Client: The target is a replication protein from Rhizobiaceae, possibly just one domain of it: MREFAKVTPQTWRDKRFKGLSSSDARLAYLYCVASEHQNSSGVCRLPSLYACADLAWTNERYMAALAEVVAAGLIVHDPDTDELYCVGWYGINPAMNPSHGQFIERRISEIESDFIREAVETEFLQSQEEREARRQRKPTNVHPLNAAPDRLLETGYLKRGQS

The starting binder is a nanobody: DVQLVESGGGLVHPGGSLRLSCAASGRITSHFVMGWFRQAPGKDREFVAAISLPSDGTYYADSVQGRFTISRDNDKNSVYLQMNSLKPEDTAVYYCAALDWRRIHLGSDDYEYWGRGTQVTVSS

Modelled complex:
Amino acid sequence: MREFAKVTPQTWRDKRFKGLSSSDARLAYLYCVASEHQNSSGVCRLPSLYACADLAWTNERYMAALAEVVAAGLIVHDPDTDELYCVGWYGINPAMNPSHGQFIERRISEIESDFIREAVETEFLQSQEEREARRQRKPTNVHPLNAAPDRLLETGYLKRGQS
Amino acid sequence: DVQLVESGGGLVHPGGSLRLSCAASGRITSHFVMGWFRQAPGKDREFVAAISLPSDGTYYADSVQGRFTISRDNDKNSVYLQMNSLKPEDTAVYYCAALDWRRIHLGSDDYEYWGRGTQVTVSS
Repeated sequence: MREFAKVTPQTWRDKRFKGLSSSDARLAYLYCVASEHQNSSGVCRLPSLYACADLAWTNERYMAALAEVVAAGLIVHDPDTDELYCVGWYGINPAMNPSHGQFIERRISEIESDFIREAVETEFLQSQEEREARRQRKPTNVHPLNAAPDRLLETGYLKRGQS
Repeated sequence: DVQLVESGGGLVHPGGSLRLSCAASGRITSHFVMGWFRQAPGKDREFVAAISLPSDGTYYADSVQGRFTISRDNDKNSVYLQMNSLKPEDTAVYYCAALDWRRIHLGSDDYEYWGRGTQVTVSS
């Protein structure tokens, strides 16, 4: 069980988060990030009754808040498996070391939802490629880089209608 | 690149029904959440309903739950909003939106798309 969860300053500038119209939706998102059901992979099984017990909310209240969060692209949710994934997780919570990366790979293999597993794998692999590219840039010689861009995590803004 | 075109808006009496359609041009993939937002005069734009294209999971704002139904046509890049038991409070411009969450984690600024809107007026 994690002692804490990260909420970075980028959260407050993320237009997907800023675009949420209700305080309930903002709290529900932060709960999904920080709940004790969440783990290092960014994916957890979170039936609505667990969230309702933790938040002291009715199911209607929680489901309405979750709906906004899903529609904003902050969470990918599978109602058949009760799994959810916090989009952009690995930009904030990359694997700390190879042993931690192996733990995350095991968690990814245990995801029941096919589309959530694909989403998490894609983002995790991108994060691992980004870390590898940064390590290669520190040697005393110059290397051409063929790896994925190491800035993917900085671009999670949701653009809205007017511009 | 994705363009969204709404249709089906109009004037109805309270208690009536309308069906909004949103046709997407361009590639809509399993990484999309599509849905409807609305904006009444003098109010902020608010979420109405969404459908997750990977799971066909549907999501509704509390104010429309049980009255509105979102659906999609798997063969035709189209999303629909069936609006029943309409109330004057539902009067607004309704916007179709699509969001590609894969583009978000790949760092693209071009992850959301919006239609120009269609007017729904419930007169009483």

How does it sit?

Consultant: All structures and outcomes here are computed by a predictive model, not measured. Numbering runs sequentially along each chain, with no antibody scheme.

The binder's framework F47 lies against target helix residues A67, E68 and A71. In CDR2, A50 touches A71, P54 and S55 meet F115, and Y59 rests on A67, V70 and H77, hydrogen bonding to H77, including its backbone. In CDR3, L99 contacts the target's A72 and G73, W101 meets V76 and A119, I104 meets R16 and V87, and H105 lies on T122 and E123. The binder's Y111 sits against target K15 and R16, and its E112 forms a salt bridge with K15.

Client: What does V33L do?

Consultant: It is predicted to bind more tightly than the start. In CDR1, valine only grazes the target's V70 and A71, whereas leucine settles against V70, so its extra reach probably closes a hydrophobic gap. Elsewhere, binder D62 gains contact with target A64, and binder L99 loses A72. This becomes the best design so far, and L33 is carried forward.

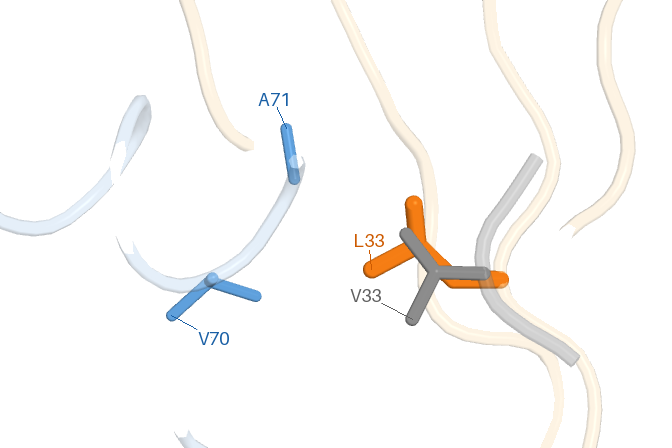
V33L near target V70 and A71, with the old side chain gray, the new one orange and target residues blue. The close-ups each come from a single predicted structure, whose polar contacts are dashed; the description keeps to bonds found in a majority of the models.

Client: And S52E?

Consultant: Computed binding goes down sharply, and the model cannot place the binder reliably. S52 in CDR2 has no consistent target contact, so lost contacts don't explain it. A longer, charged side chain may be hard to accommodate beside the contacting residues of this loop. Serine stays.

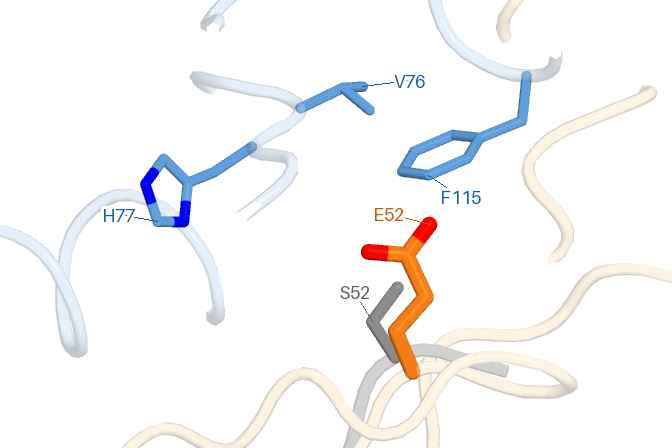
S52E overlaid on the earlier pose, with target V76, H77 and F115.

Client: What about Y59T with Y111H?

Consultant: That design is far inferior by the score, with no dependable pose, and is dropped. Threonine is probably too short to reproduce Y59's packing and hydrogen bonding at target H77. Histidine also alters the ring that lies against target K15, so either mutation could be responsible.

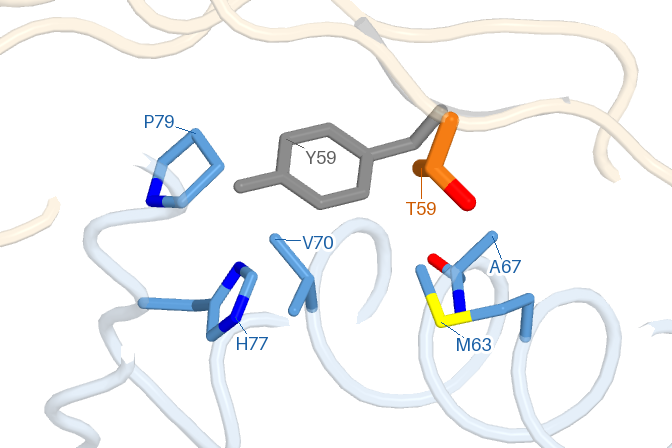
Y59T overlaid on the earlier pose, with target A67, V70 and H77.

Client: How do H31N, L33F and I104W fare together?

Consultant: They come out far behind in the prediction, and none is kept. H31 in CDR1 has no regular contact at this stage, but L33 fits against target V70, and I104 against R16, G73 and V87. Bigger rings might crowd those sites, though the uncertain pose leaves that a guess.

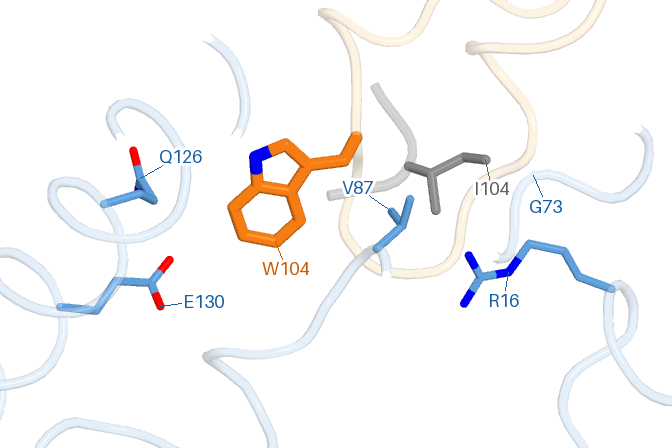
I104W overlaid on the earlier pose, with target R16, G73 and V87.

Client: What happens with L99N alone?

Consultant: It is predicted to diminish binding greatly, leaving no trustworthy pose. Leucine here touches the target's loop residue G73. Asparagine is similar in size but polar, which suggests that leucine's hydrophobic character matters, either at the interface or in supporting CDR3. L99 stays.

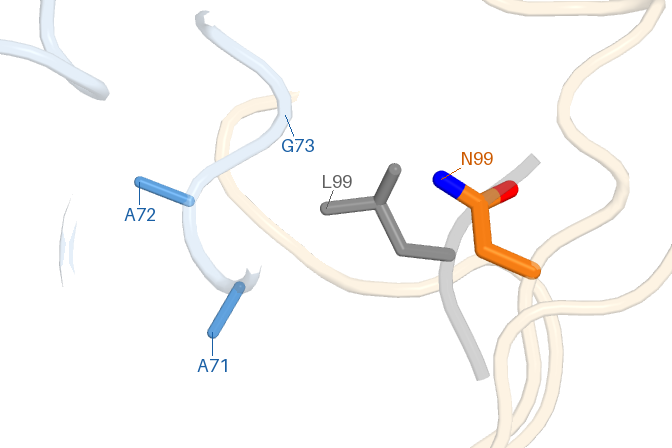
L99N with target A71, A72 and G73.

Client: Suppose L33E, Y59I and L99F are combined.

Consultant: That design is predicted to bind far more weakly and is set aside. It puts a charge against the target's nonpolar V70, removes the tyrosine that bonds to H77, and enlarges the residue beside G73. The model finds no convincing arrangement, and the three effects cannot be separated.

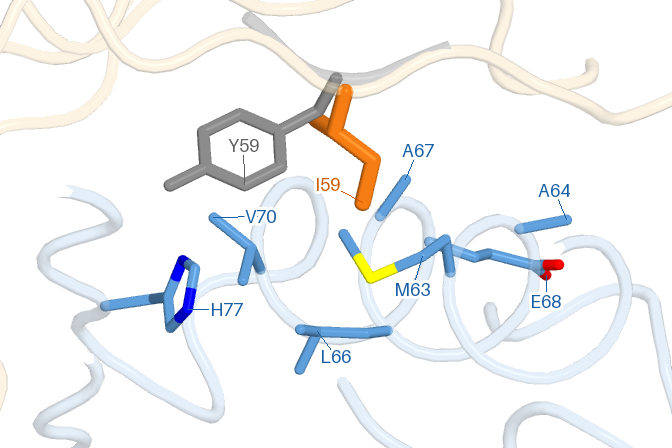
Y59I overlaid on the earlier pose, with target A67, V70 and H77.

Client: And L99P?

Consultant: Computed binding again goes down steeply, with the pose unresolved. Proline has less reach toward target G73 and constrains the backbone near the start of CDR3. Together with the asparagine result, this suggests that the position needs leucine's shape as well as its nonpolar character, so it remains unchanged.

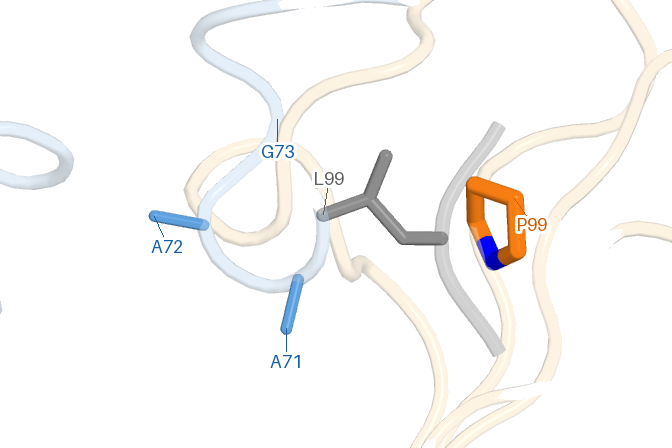
L99P overlaid on the earlier pose, with target A71, A72 and G73.

Client: What does A50W give?

Consultant: A design much inferior by the score, with no reliable placement. A50 touches target A71 in the starting design, though not consistently in the best design so far. That close to the helix, there is probably too little room for tryptophan. Alanine is retained.

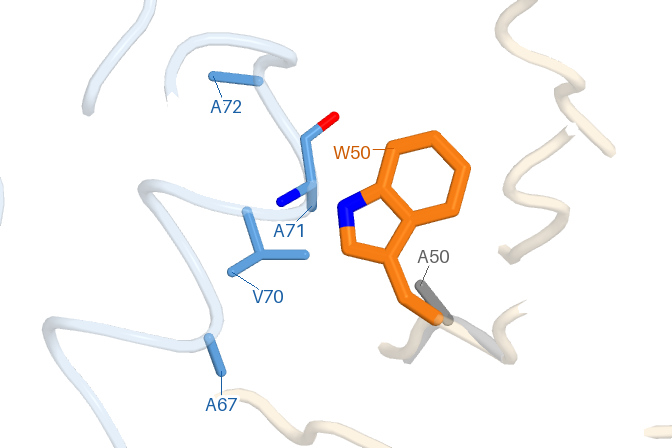
A50W overlaid on the earlier pose, with target A67, V70, A71 and A72.

Client: How about I104F?

Consultant: Predicted binding is essentially unchanged. Phenylalanine keeps isoleucine's contacts with target G73 and V87 and exchanges R16 for V76. Meanwhile, binder W101 picks up F115 and binder L99 loses G73. The site evidently accepts a ring, but the gains and losses seem to cancel, so I104 stays for now.

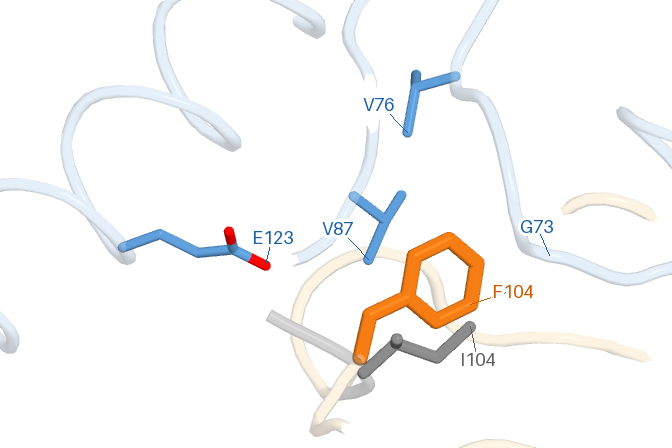
I104F with target G73, V76, V87 and E123, the old binder overlaid on the new pose.

Client: What about H31N with Y59M?

Consultant: The pair is predicted to diminish binding severely, with no settled pose, and is discarded. Methionine could offer hydrophobic packing against target A67 and V70, but lacks tyrosine's ring and hydroxyl. Since H31 has no stable contact here, Y59M is the likelier cause, although this design doesn't isolate it.

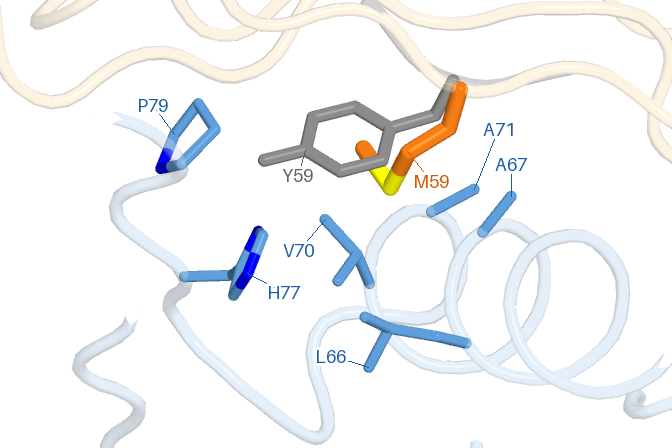
Y59M overlaid on the earlier pose, with target A67, V70 and H77.

Client: And Y59T with I104R?

Consultant: This comes out far behind in the prediction and is not taken up. The short threonine again replaces the ring against target H77, while arginine brings a positive charge near target R16. Without a credible pose, I can't say how much either contributes.

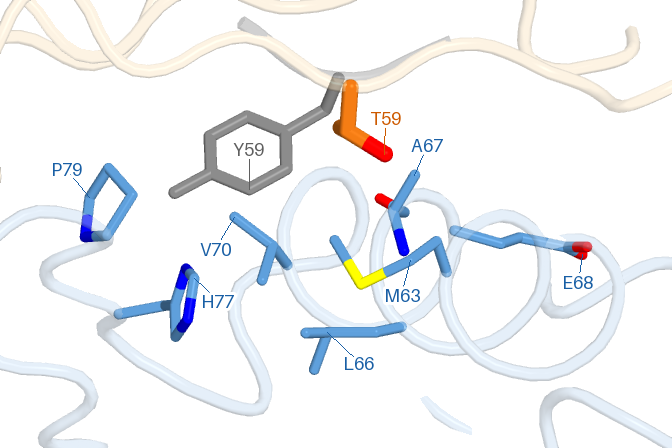
Y59T overlaid on the earlier pose, with target A67, V70, H77 and P79.

Client: What comes of S55Y, Y59R and Y111R?

Consultant: Computed binding goes down heavily, the placement is unreliable, and all three are dropped. S55Y adds bulk against target F115, Y59R brings charge to the patch around A67 and V70, and Y111R sets a positive side chain beside target K15. Any of them could be unfavorable.

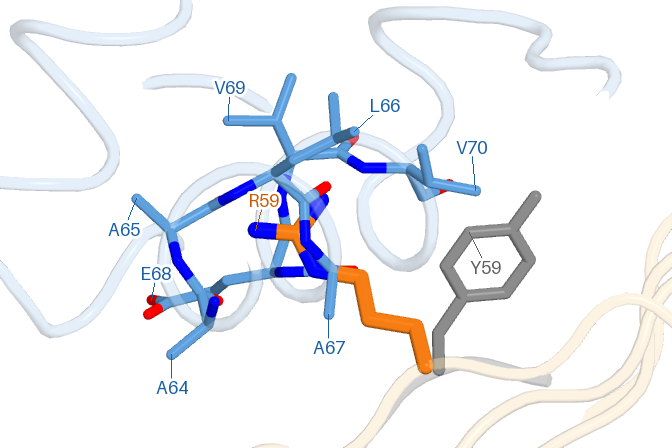
Y59R overlaid on the earlier pose, with target A67, E68 and V70.

Client: Take Y59I, I104L and E112Y.

Consultant: That combination is predicted to bind much more weakly, with no clear pose, so nothing changes. Leucine is a mild substitute beside target V87. The stronger suspects are isoleucine, whose side chain cannot hydrogen bond to H77, and E112Y, which removes the charge that pairs with target K15.

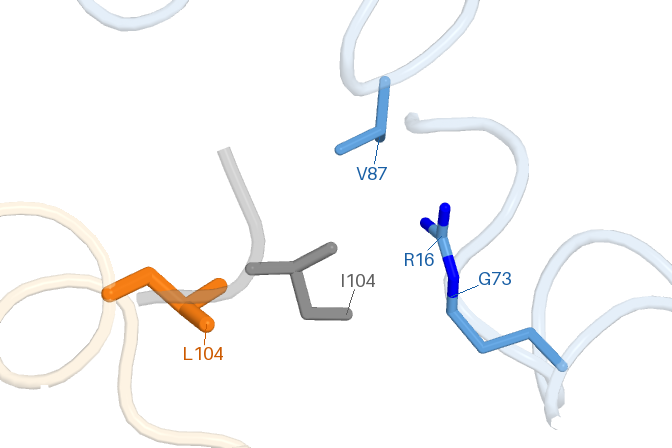
I104L overlaid on the earlier pose, with target R16, G73 and V87.

Client: How do Y59R, I104Q and H105W do?

Consultant: They are far inferior by the score and are left behind. Besides replacing Y59, the design puts a polar amide by target V87 and a bulky ring against helix residues T122 and E123. The binder's position is too uncertain to show what those side chains do.

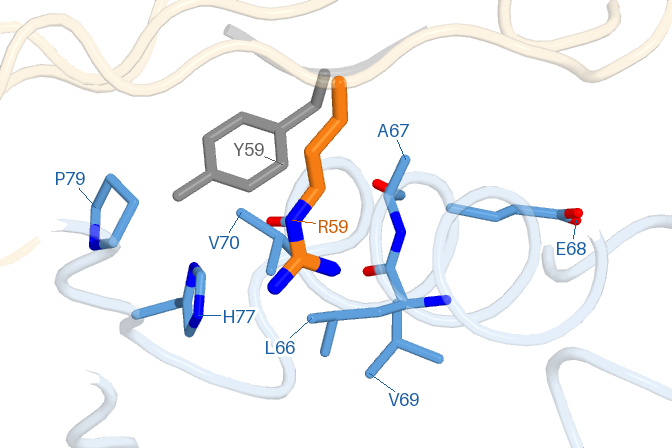
Y59R overlaid on the earlier pose, with target A67, V70 and H77.

Client: And Y59K with Y111F?

Consultant: Computed binding goes down a long way, the pose is again doubtful, and neither is kept. Phenylalanine preserves the ring that meets target K15, losing only a hydroxyl. Lysine replaces the ring at A67, V70 and H77 with a flexible, charged chain, so I suspect it more.

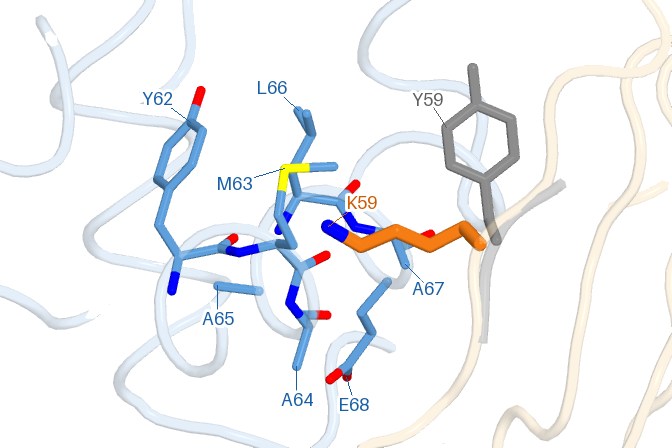
Y59K overlaid on the earlier pose, with target M63, A64, A67 and E68.

Client: What about I104R with H105I?

Consultant: Together they are predicted to boost binding. R104 lies against target R16 despite their like charges, and hydrogen bonds to the backbone of G73. I105 retains histidine's contacts with T122 and E123 and adds V87 and A119, a nonpolar surface that plausibly suits isoleucine. Binder H31 gains a hydrogen bond to target E118, and binder L106 meets T122.

Neither mutation can be credited alone, but I104R is clearly tolerable in this setting, which casts more suspicion on Y59T in their earlier pairing. Binder L99 loses G73 here too, so that contact alone doesn't explain its sensitivity. This is now the best design so far, and both mutations are carried forward.

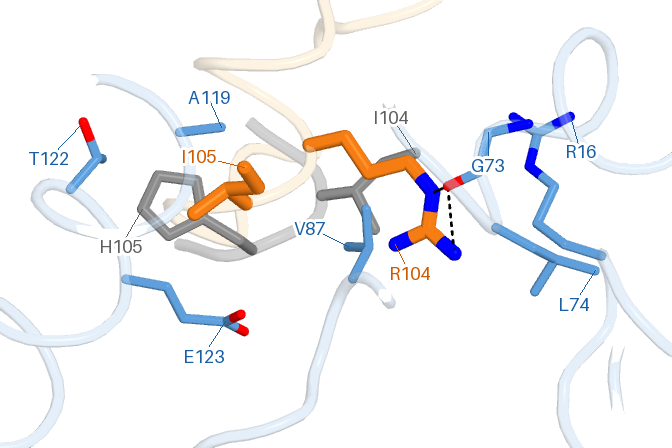
I104R and H105I with target R16, G73, V87, A119, T122 and E123.

Client: What do S30R, F32Y and P54F do on that background?

Consultant: That design comes out ahead in the prediction, and all three are kept. Where proline meets only target F115, F54 also reaches V76 and D78. In CDR1, R30 merely brushes F115 and E118, which serine does not contact, and position 32 has no lasting contact before or after. The new ring is the most plausible contributor, though it isn't isolated.

Nearby contacts shift as well. Binder H31 trades its E118 hydrogen bond for packing on F115, and S55 moves from F115 to P79. Binder W101 gains G73, while L33 loses a contact with A71.

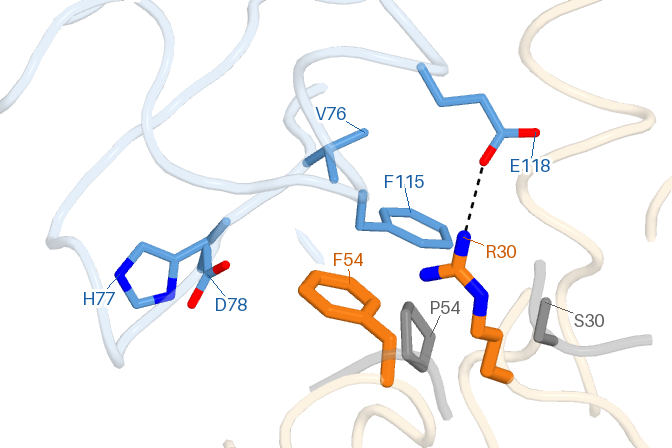
P54F and S30R with target V76, H77, D78, F115 and E118.

Client: Where does that leave the binder?

Consultant: That design is the best overall, combining S30R, F32Y, V33L, P54F, I104R and H105I. It is predicted to bind far more tightly than the start, with a confidently modelled interface: DVQLVESGGGLVHPGGSLRLSCAASGRITRHYLMGWFRQAPGKDREFVAAISLFSDGTYYADSVQGRFTISRDNDKNSVYLQMNSLKPEDTAVYYCAALDWRRRILGSDDYEYWGRGTQVTVSS

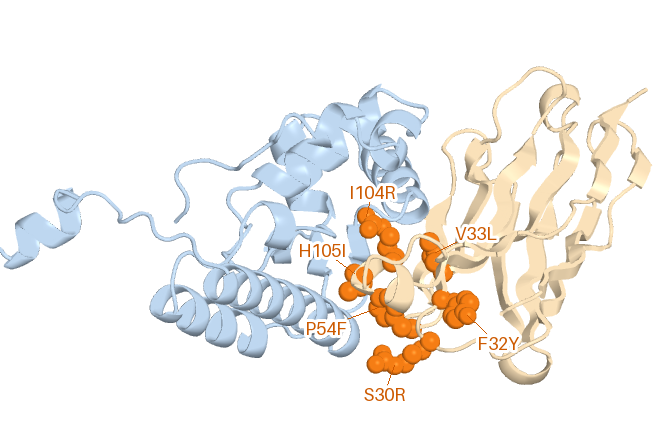
The whole final complex, with the target pale blue, the binder pale orange and side chains that differ from the start as orange spheres.

Client: So what does this target want from a binder?

Consultant: The predictions favor hydrophobic and aromatic packing, supported by hydrogen bonds. Binder F47, L33 and Y59 cover the target helix around A67, V70 and A71, with Y59 also bonding to H77. Every design replacing that tyrosine falls far behind, though always with other mutations present.

The target's V76 and F115 suit aromatic rings, supplied by F54 and W101. The surface from V87 to A119, T122 and E123 accommodates the aliphatic I105, with L106 alongside. Position 104 is more permissive: isoleucine and phenylalanine score alike, and arginine, paired with I105, reaches the G73 backbone. Binder Y111 adds a hydrogen bond to target R16.

The predictions argue against tryptophan at binder position 50, glutamate at 52, and asparagine or proline in place of L99. Those positions make little or no direct contact in the later designs, so a residue that looks idle is not necessarily free to change.